Our target is a bacterial quercetin 2,3-dioxygenase. The site we are looking at is made mostly of loops, with a helical stretch alongside, and against it lies a minibinder of 65 residues that presents two helices.

Here is the target: MSLFPTDDPDKVPFAGILPAAPRPFVLGNGEGEKSLVFDQLFTILLTGDETEDQYGAFTMQGRKGDRIPAHLHKAAHEIFYVVDGEISVWMDDAADHHSKTTLVTGDFAYVPAGTVHAFQIHNSTKVFGVGTAGFERFFHAMGQQTDLTEPQGVYVPSFEVMRAAGEKYDTVFMPEFQFRD

And here is the starting binder: SNLTPDERQELEKVYAALSKPIGNTKKYLEDNKDDPDVSQKVAEEAAFYLKYLQRKLAYVAHELQ

The predicted pose of the binder on its target:
């Protein structure tokens, strides 16, 4: 049975390669459960099944021109660490915090649940992320399983796939949100 | 812009991959424009997604010239 169910007839179901239990293991560079979401390559390294629902971990690799539209996660807290490259992050908590920051290699961002955020990738960029357990499967819901080790090609989800993934993983897309700054 | 052969090939793949989702999103909007079960919010989300895909296509087409 696929670990990541899909209703899109054009989408190939994911096959899990992680142990699905809190067992020690090592992954080499380029190993993990990989998903192509548009032109971004996500590699899931840990899920809630390995961490007893404590957190998930992943990497993202992208190229210049990749814009992630404004959205929020109702329940997921996320951190991002720039392994290499340059990526801008907009954040707005609908209260006292609003910012746009361009992050480079070695920089860190924290996006708590409920914070509206968006990204823009400026060059070949790799990010390491950690989030609330279970959220990492959002990337599989939005993407297509792949054996790629670098971002190439593209998967463009249908509107129905994108909307279903947002509902399942408590992600609200906010296409007309205007960031203060 | 001076594209390498590999860069051109990747952009051509993106261009080709956008055609079907754009058409499907247009069809979704047309098929559901008068459907009382489709909320205004869902219709706006579909319209945004279409606009986003069309912007990506225009960007890619420009880079391929």
């Amino acid at each position: 049975m696929s670990l990541f169910p899909t209703d899109d007839p054009d989408k190939v179901p994911f096959a899990g390669i992680l142990p699905a239990a809190p067992r020690p293991f090592v992954l080499g560079n380029g190993e993990g459960e990989k998903s192509l979401v548009f032109d971004q390559l996500f590699t899931i390294l840990l899920t809630g099944d390995e961490t007893e629902d404590q957190y998930g971990a992943f990497t993202m690799q992208g190229r210049k021109g990749d814009r992630i539209p404004a959205h929020l996660h109702k329940a997921a807290h996320e951190i991002f660490y720039v392994v290499d490259g340059e990526i801008s992050v907009w954040m707005d908590d609908a209260a006292d915090h609003h910012s746009k920051t361009t992050l480079v290699t070695g920089d860190f961002a924290y996006v708590p649940a409920g914070t509206v955020h968006a990204f823009q990738i400026h060059n070949s960029t790799k990010v390491f992320g950690v989030g609330t357990a279970g959220f990492e499967r959002f990337f599989h819901a939005m993407g297509q399983q792949t054996d790629l080790t670098e971002p190439q090609g593209v998967y463009v989800p249908s509107f129905e796939v994108m909307r279903a993934a947002g509902e399942k993983y408590d992600t609200v897309f906010m296409p007309e949100f205007q960031f203060r700054d | 812009s001076n594209l390498t052969p590999d860069e051109r090939q990747e952009l051509e793949k993106v261009y080709a991959a956008l055609s079907k989702p754009i058409g499907n999103t247009k069809k979704y909007l047309e098929d559901n424009k008068d459907d009382p079960d489709v909320s205004q919010k869902v219709a706006e989300e579909a319209a945004f997604y279409l606009k986003y895909l069309q912007r990506k296509l225009a960007y890619v087409a420009h880079e391929l010239q």

We go through a ranked series of mutants, each built on the running best and compared with it. All the structures and binding outcomes here are computed predictions, not measured results.

We begin in the binder's second helix with E45->N. The glutamate rests against target F159 and forms a salt bridge with target R163. The calculation strongly disfavors this mutant. Asparagine still meets F159, but the bridge is gone. Losing the charge probably hurts, and asparagine is also a poorer helix former. We keep E45.

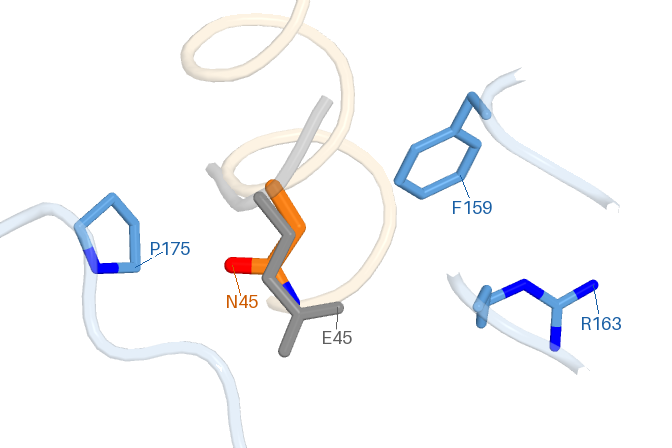
E45->N near target F159, R163 and P175, with the old side chain in gray, the new one in orange and target residues in blue. The close-ups each come from a single predicted structure, whose polar contacts are dashed; the text goes by what most predictions agree on, which may be fewer bonds.

Further along that helix is L53->W, at a leucine that only grazes target F38 and V156. This one is heavily disfavored. The mutant cannot be placed reliably on the target, so we have no contacts to explain why. Tryptophan may simply be too large for the space, and the leucine stays.

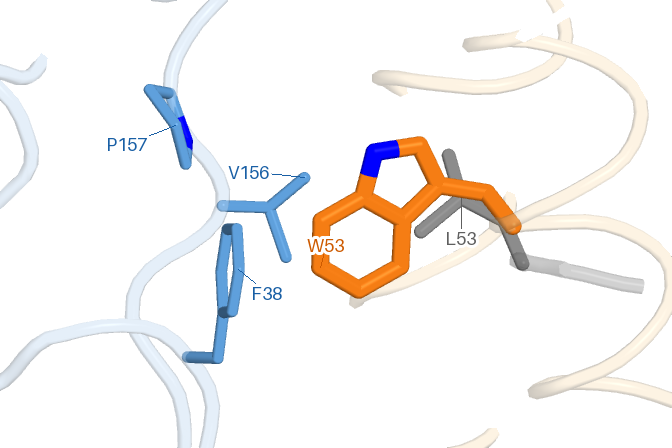
L53->W beside target F38, V156 and P157.

Over on the first helix we have V14->M, where valine contacts target V154. The mutant is strongly favored by the calculation and becomes the running best. Methionine keeps V154 and extends to target F38 and D39, which suggests that a long, flexible, nonpolar chain spans a gap that valine cannot. Binder L53 and K56 also settle against F38, and K56 pairs with target D66, although binder Y28 loses target E160.

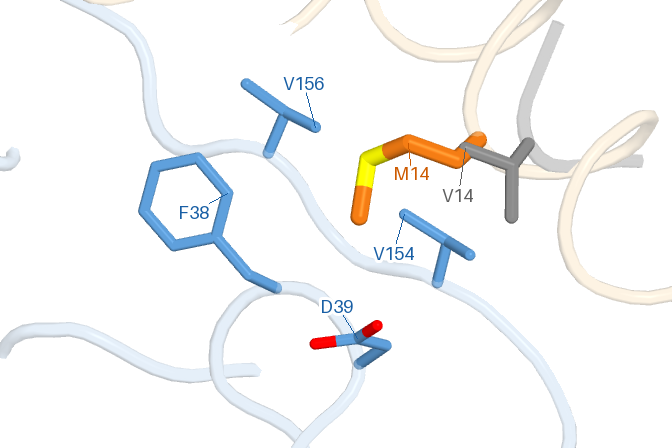
V14->M with target F38, D39, V154 and V156.

Now take A46->Y. This second-helix alanine sits against target F159. The calculation disfavors the change. Tyrosine still touches F159 and adds a hydrogen bond to target E160, but look at its neighbors: binder Y28 and V42 both lose F159, and V42 loses target R163 too. The large ring seems to displace the residues that surround F159, so we retain alanine.

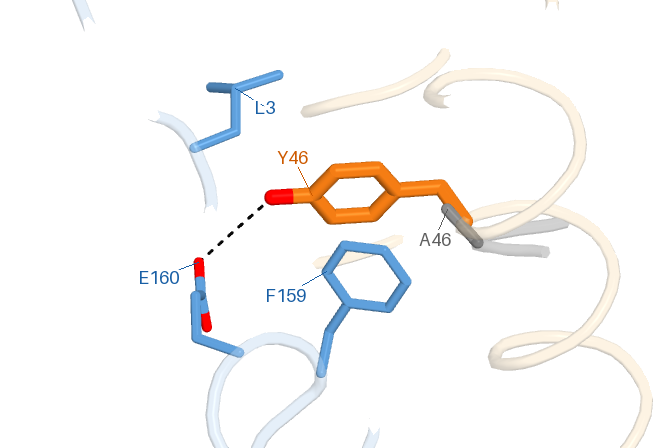
A46->Y near target L3, F159 and E160.

With K56->L, we replace a second-helix lysine that leans on target F38 and makes a salt bridge to target D66. The mutant is disfavored, and K56 stays. Leucine preserves the F38 contact but cannot pair with an acid. Binder Y59 also leaves target G65 and D66, and binder E45 loses its bridge to target R163. Lysine plausibly suits this spot because it offers both a hydrocarbon stem and a charged tip.

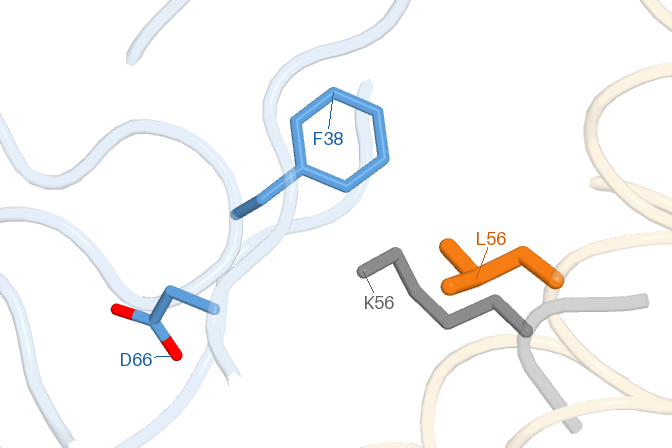
K56->L beside target F38 and D66.

The next mutant combines E10->Y, M14->R and F48->L. On the first helix, E10 forms a salt bridge with target R63, touches target Q152 and hydrogen-bonds to the backbone of target G153, while M14 spans target F38, D39 and V154. On the second, F48 lies against target P175. Together, these mutations are disfavored, and none is kept.

Y10 contacts R63 and hydrogen-bonds to D39, but gives up the bridge and the backbone bond. R14 gains salt bridges to target D39 and D66, and L48 shifts to target E176. Meanwhile, F38 loses binder positions 14, 53 and 56. Uncovering that ring may outweigh the new charge pairs, though we cannot blame any one mutation.

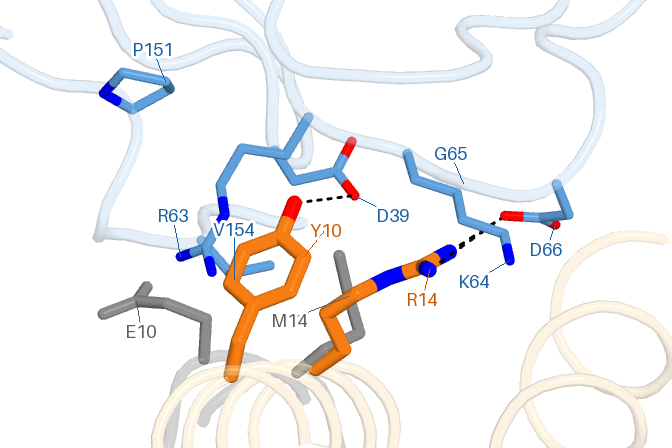
E10->Y and M14->R among target residues including D39, R63, D66 and V154.

Consider E10->Q with P21->Q, both on the first helix. E10 has those same contacts with target R63, Q152 and G153, and P21 rests on target V156. The calculation favors the pair, which we carry forward in the running best. Q10 gives up the salt bridge but keeps the backbone bond to G153. Q21 hydrogen-bonds to the backbone of V156 and lies along target P157 and S158. Amides suit exposed loop backbone, and removing proline may steady the helix, but the two contributions are not separated here.

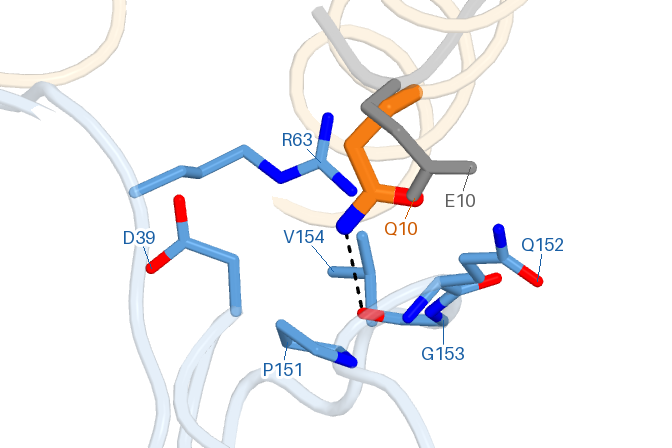
E10->Q with target residues including R63, Q152, G153 and V154.

Back on the second helix, we have Y49->I with Y52->G. Y49 contacts target F38, F159 and M162 and hydrogen-bonds to the backbone of target P157; Y52 covers target F38 and P69. This combination is disfavored, so both tyrosines remain. Isoleucine holds F159 and M162 but loses F38 and the hydrogen bond, and glycine makes no lasting contact. The likely cost is lost coverage, perhaps along with a looser helix at the glycine.

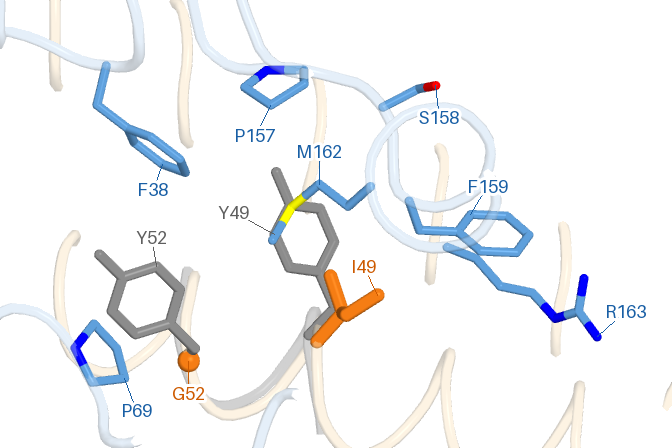
Y49->I and Y52->G facing target residues including F38, P69, P157, F159 and M162.

What about K51->R, at a second-helix lysine that just brushes target E176? The calculation is essentially indifferent. Arginine also only brushes E176, so we appear to have traded one loosely engaged positive charge for another. The running best is unchanged.

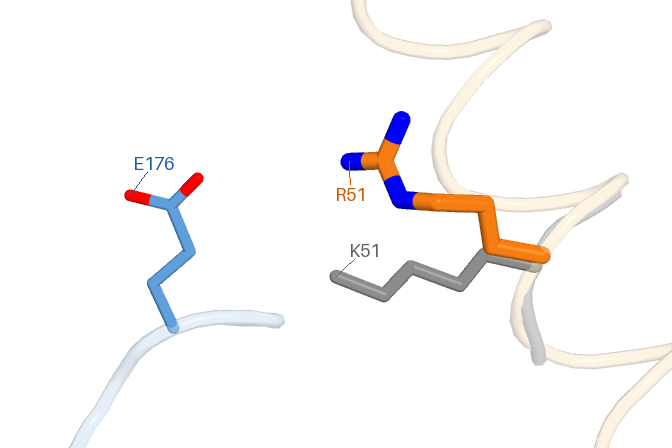
K51->R beside target E176.

Now K51->R comes with A43->L and F48->A, all on the same helix. A43 has no persistent partner on the target, F48 lies against target P175 and E176, and K51 skims E176. This mutant is favored by the calculation, and all three mutations enter the running best.

L43 still makes no regular target contact, and A48 hardly reaches the loop, but R51 now forms a salt bridge with E176. So does binder R55, which also hydrogen-bonds to the backbone of P175. Binder Y52 gains P175, while binder Y49 loses target F38. Since K51->R alone makes little difference, one reading is that removing the phenyl ring lets the loop approach the arginines. L43 could also be contributing within the binder.

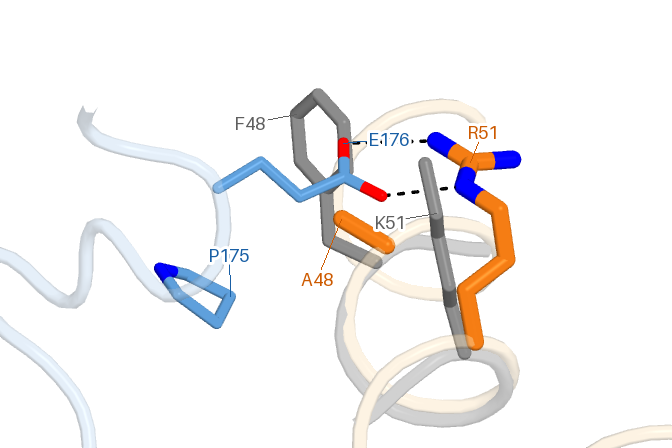
F48->A and K51->R with target P175 and E176.

Next is one mutation on each helix, M14->R and E45->R. M14 touches target F38, D39 and V154, and in this background E45 simply rests on target F159. The calculation disfavors the pair, and we keep neither. R14 again makes salt bridges to target D39 and D66, and again loses F38. R45 holds F159 but may bring a positive charge close to target R163. Both mutants containing R14 point toward a preference for methionine, although neither isolates it.

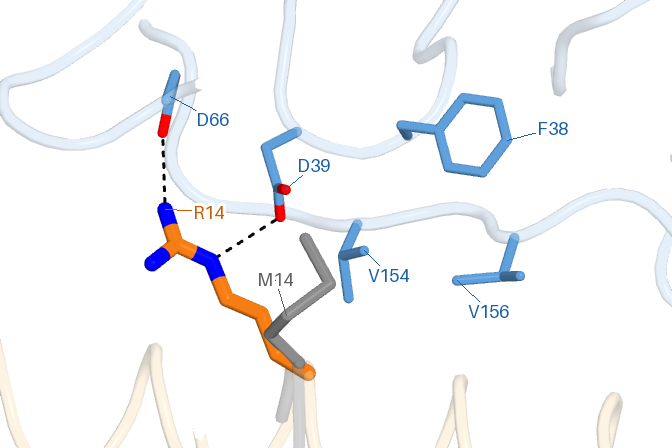
M14->R among target F38, D39, D66, V154 and V156.

On the first helix, E7->S comes with Y28->F. E7 makes only glancing contact with target R63, while Y28 lies against target F159 and E160. The mutant is neither favored nor disfavored, and the running best stands. Serine is just as marginal, and phenylalanine keeps both of the tyrosine's partners, suggesting that the ring matters more than its hydroxyl.

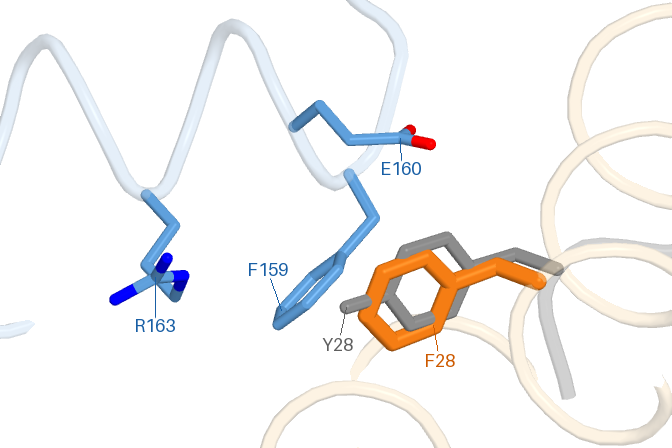
Y28->F near target F159, E160 and R163.

Staying on that helix, we take L11->A with L18->I. L11 has no sustained contact with the target, and L18 meets target V156. The calculation rates this about level with the running best, so both leucines stay. A11 remains out of the interface, and I18 touches V156 only lightly. There seems to be some tolerance here, perhaps because binder A17 and Q21 also cover V156.

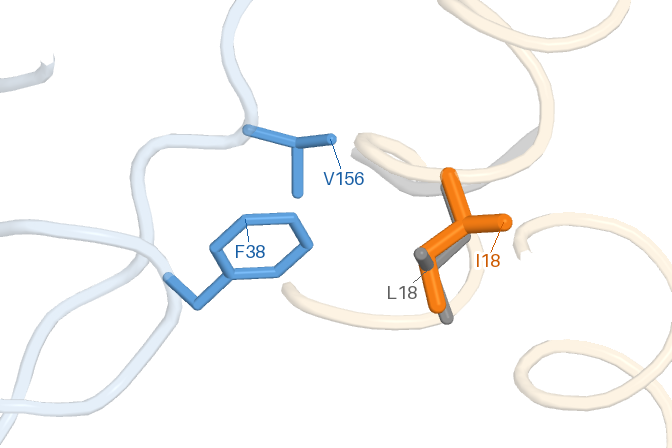
L18->I beside target F38 and V156.

In Y52->R, we change a second-helix tyrosine that by now contacts target F38, P69 and P175. The calculation shows no real preference, and Y52 remains. Arginine reaches the same residues, presumably using its long stem and flat tip in place of the ring. Set beside the earlier glycine mutant, this suggests that reach matters more here than aromatic character.

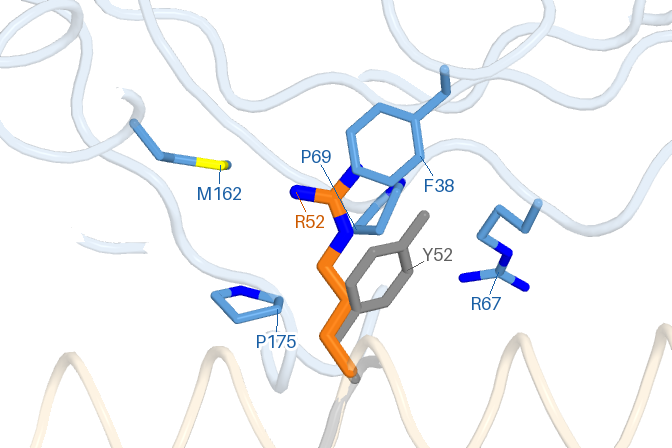
Y52->R with target F38, R67, P69, M162 and P175.

Then we have R51->K with Y59->M, also on the second helix. R51 pairs with target E176, and Y59 sits against target G65 and D66. The calculation comes out about even, and neither mutation is carried forward. Lysine keeps the salt bridge, while methionine holds D66 but not G65. Binder R55 loses its links to target P175 and E176 at no evident cost, so those may be dispensable.

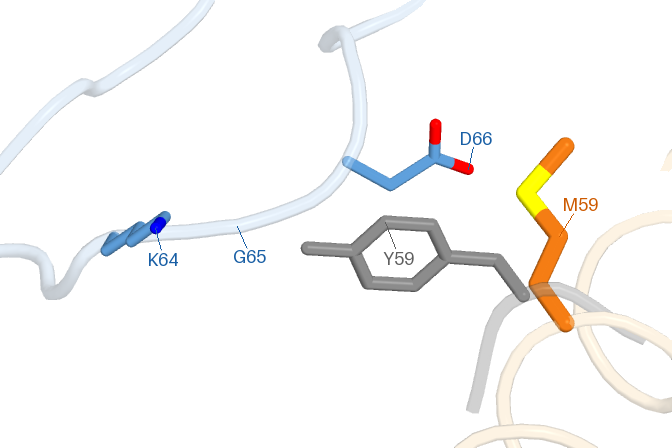
Y59->M near target K64, G65 and D66.

The best design overall therefore carries E10->Q, V14->M, P21->Q, A43->L, F48->A and K51->R. The calculation strongly favors it over the start, and its interface is predicted with confidence.

Here is its sequence: SNLTPDERQQLEKMYAALSKQIGNTKKYLEDNKDDPDVSQKVLEEAAAYLRYLQRKLAYVAHELQ

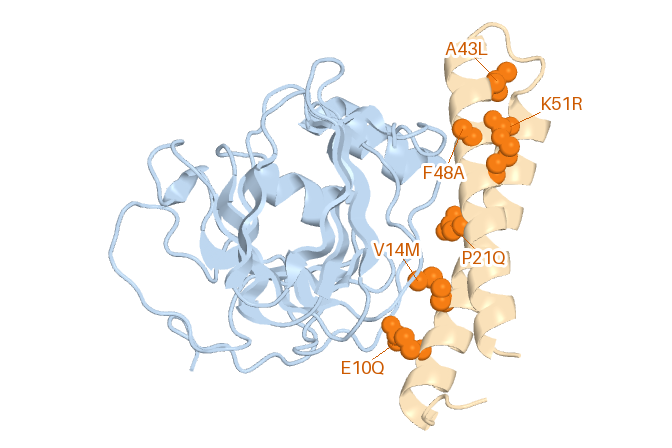
The whole final complex, with the target in pale blue, the binder in pale orange and side chains that differ from the start as orange spheres.

So what does this target want? On the binder's first helix, the predictions most clearly favor a long, nonpolar side chain at position 14, reaching target F38 and V154. They also favor glutamines at 10 and 21, taken as a pair, which hydrogen-bond to the target's loop backbone. Around target F159, the preferred binder has a ring at 28, valine at 42, glutamate at 45, a small residue at 46 and probably tyrosine at 49. Further along, it has a long or aromatic side chain at 52 and lysine at 56. A small residue at 48 and a positive charge at 51 appear to suit target E176, at least in the company of binder L43.

Binder positions 7, 11, 18 and 59 tolerate the changes we have seen. What the predictions advise against is a large ring at 46 or 53, asparagine at 45, leucine at 56, trimming 49 and 52 together, and trading nonpolar contact with target F38 for extra salt bridges.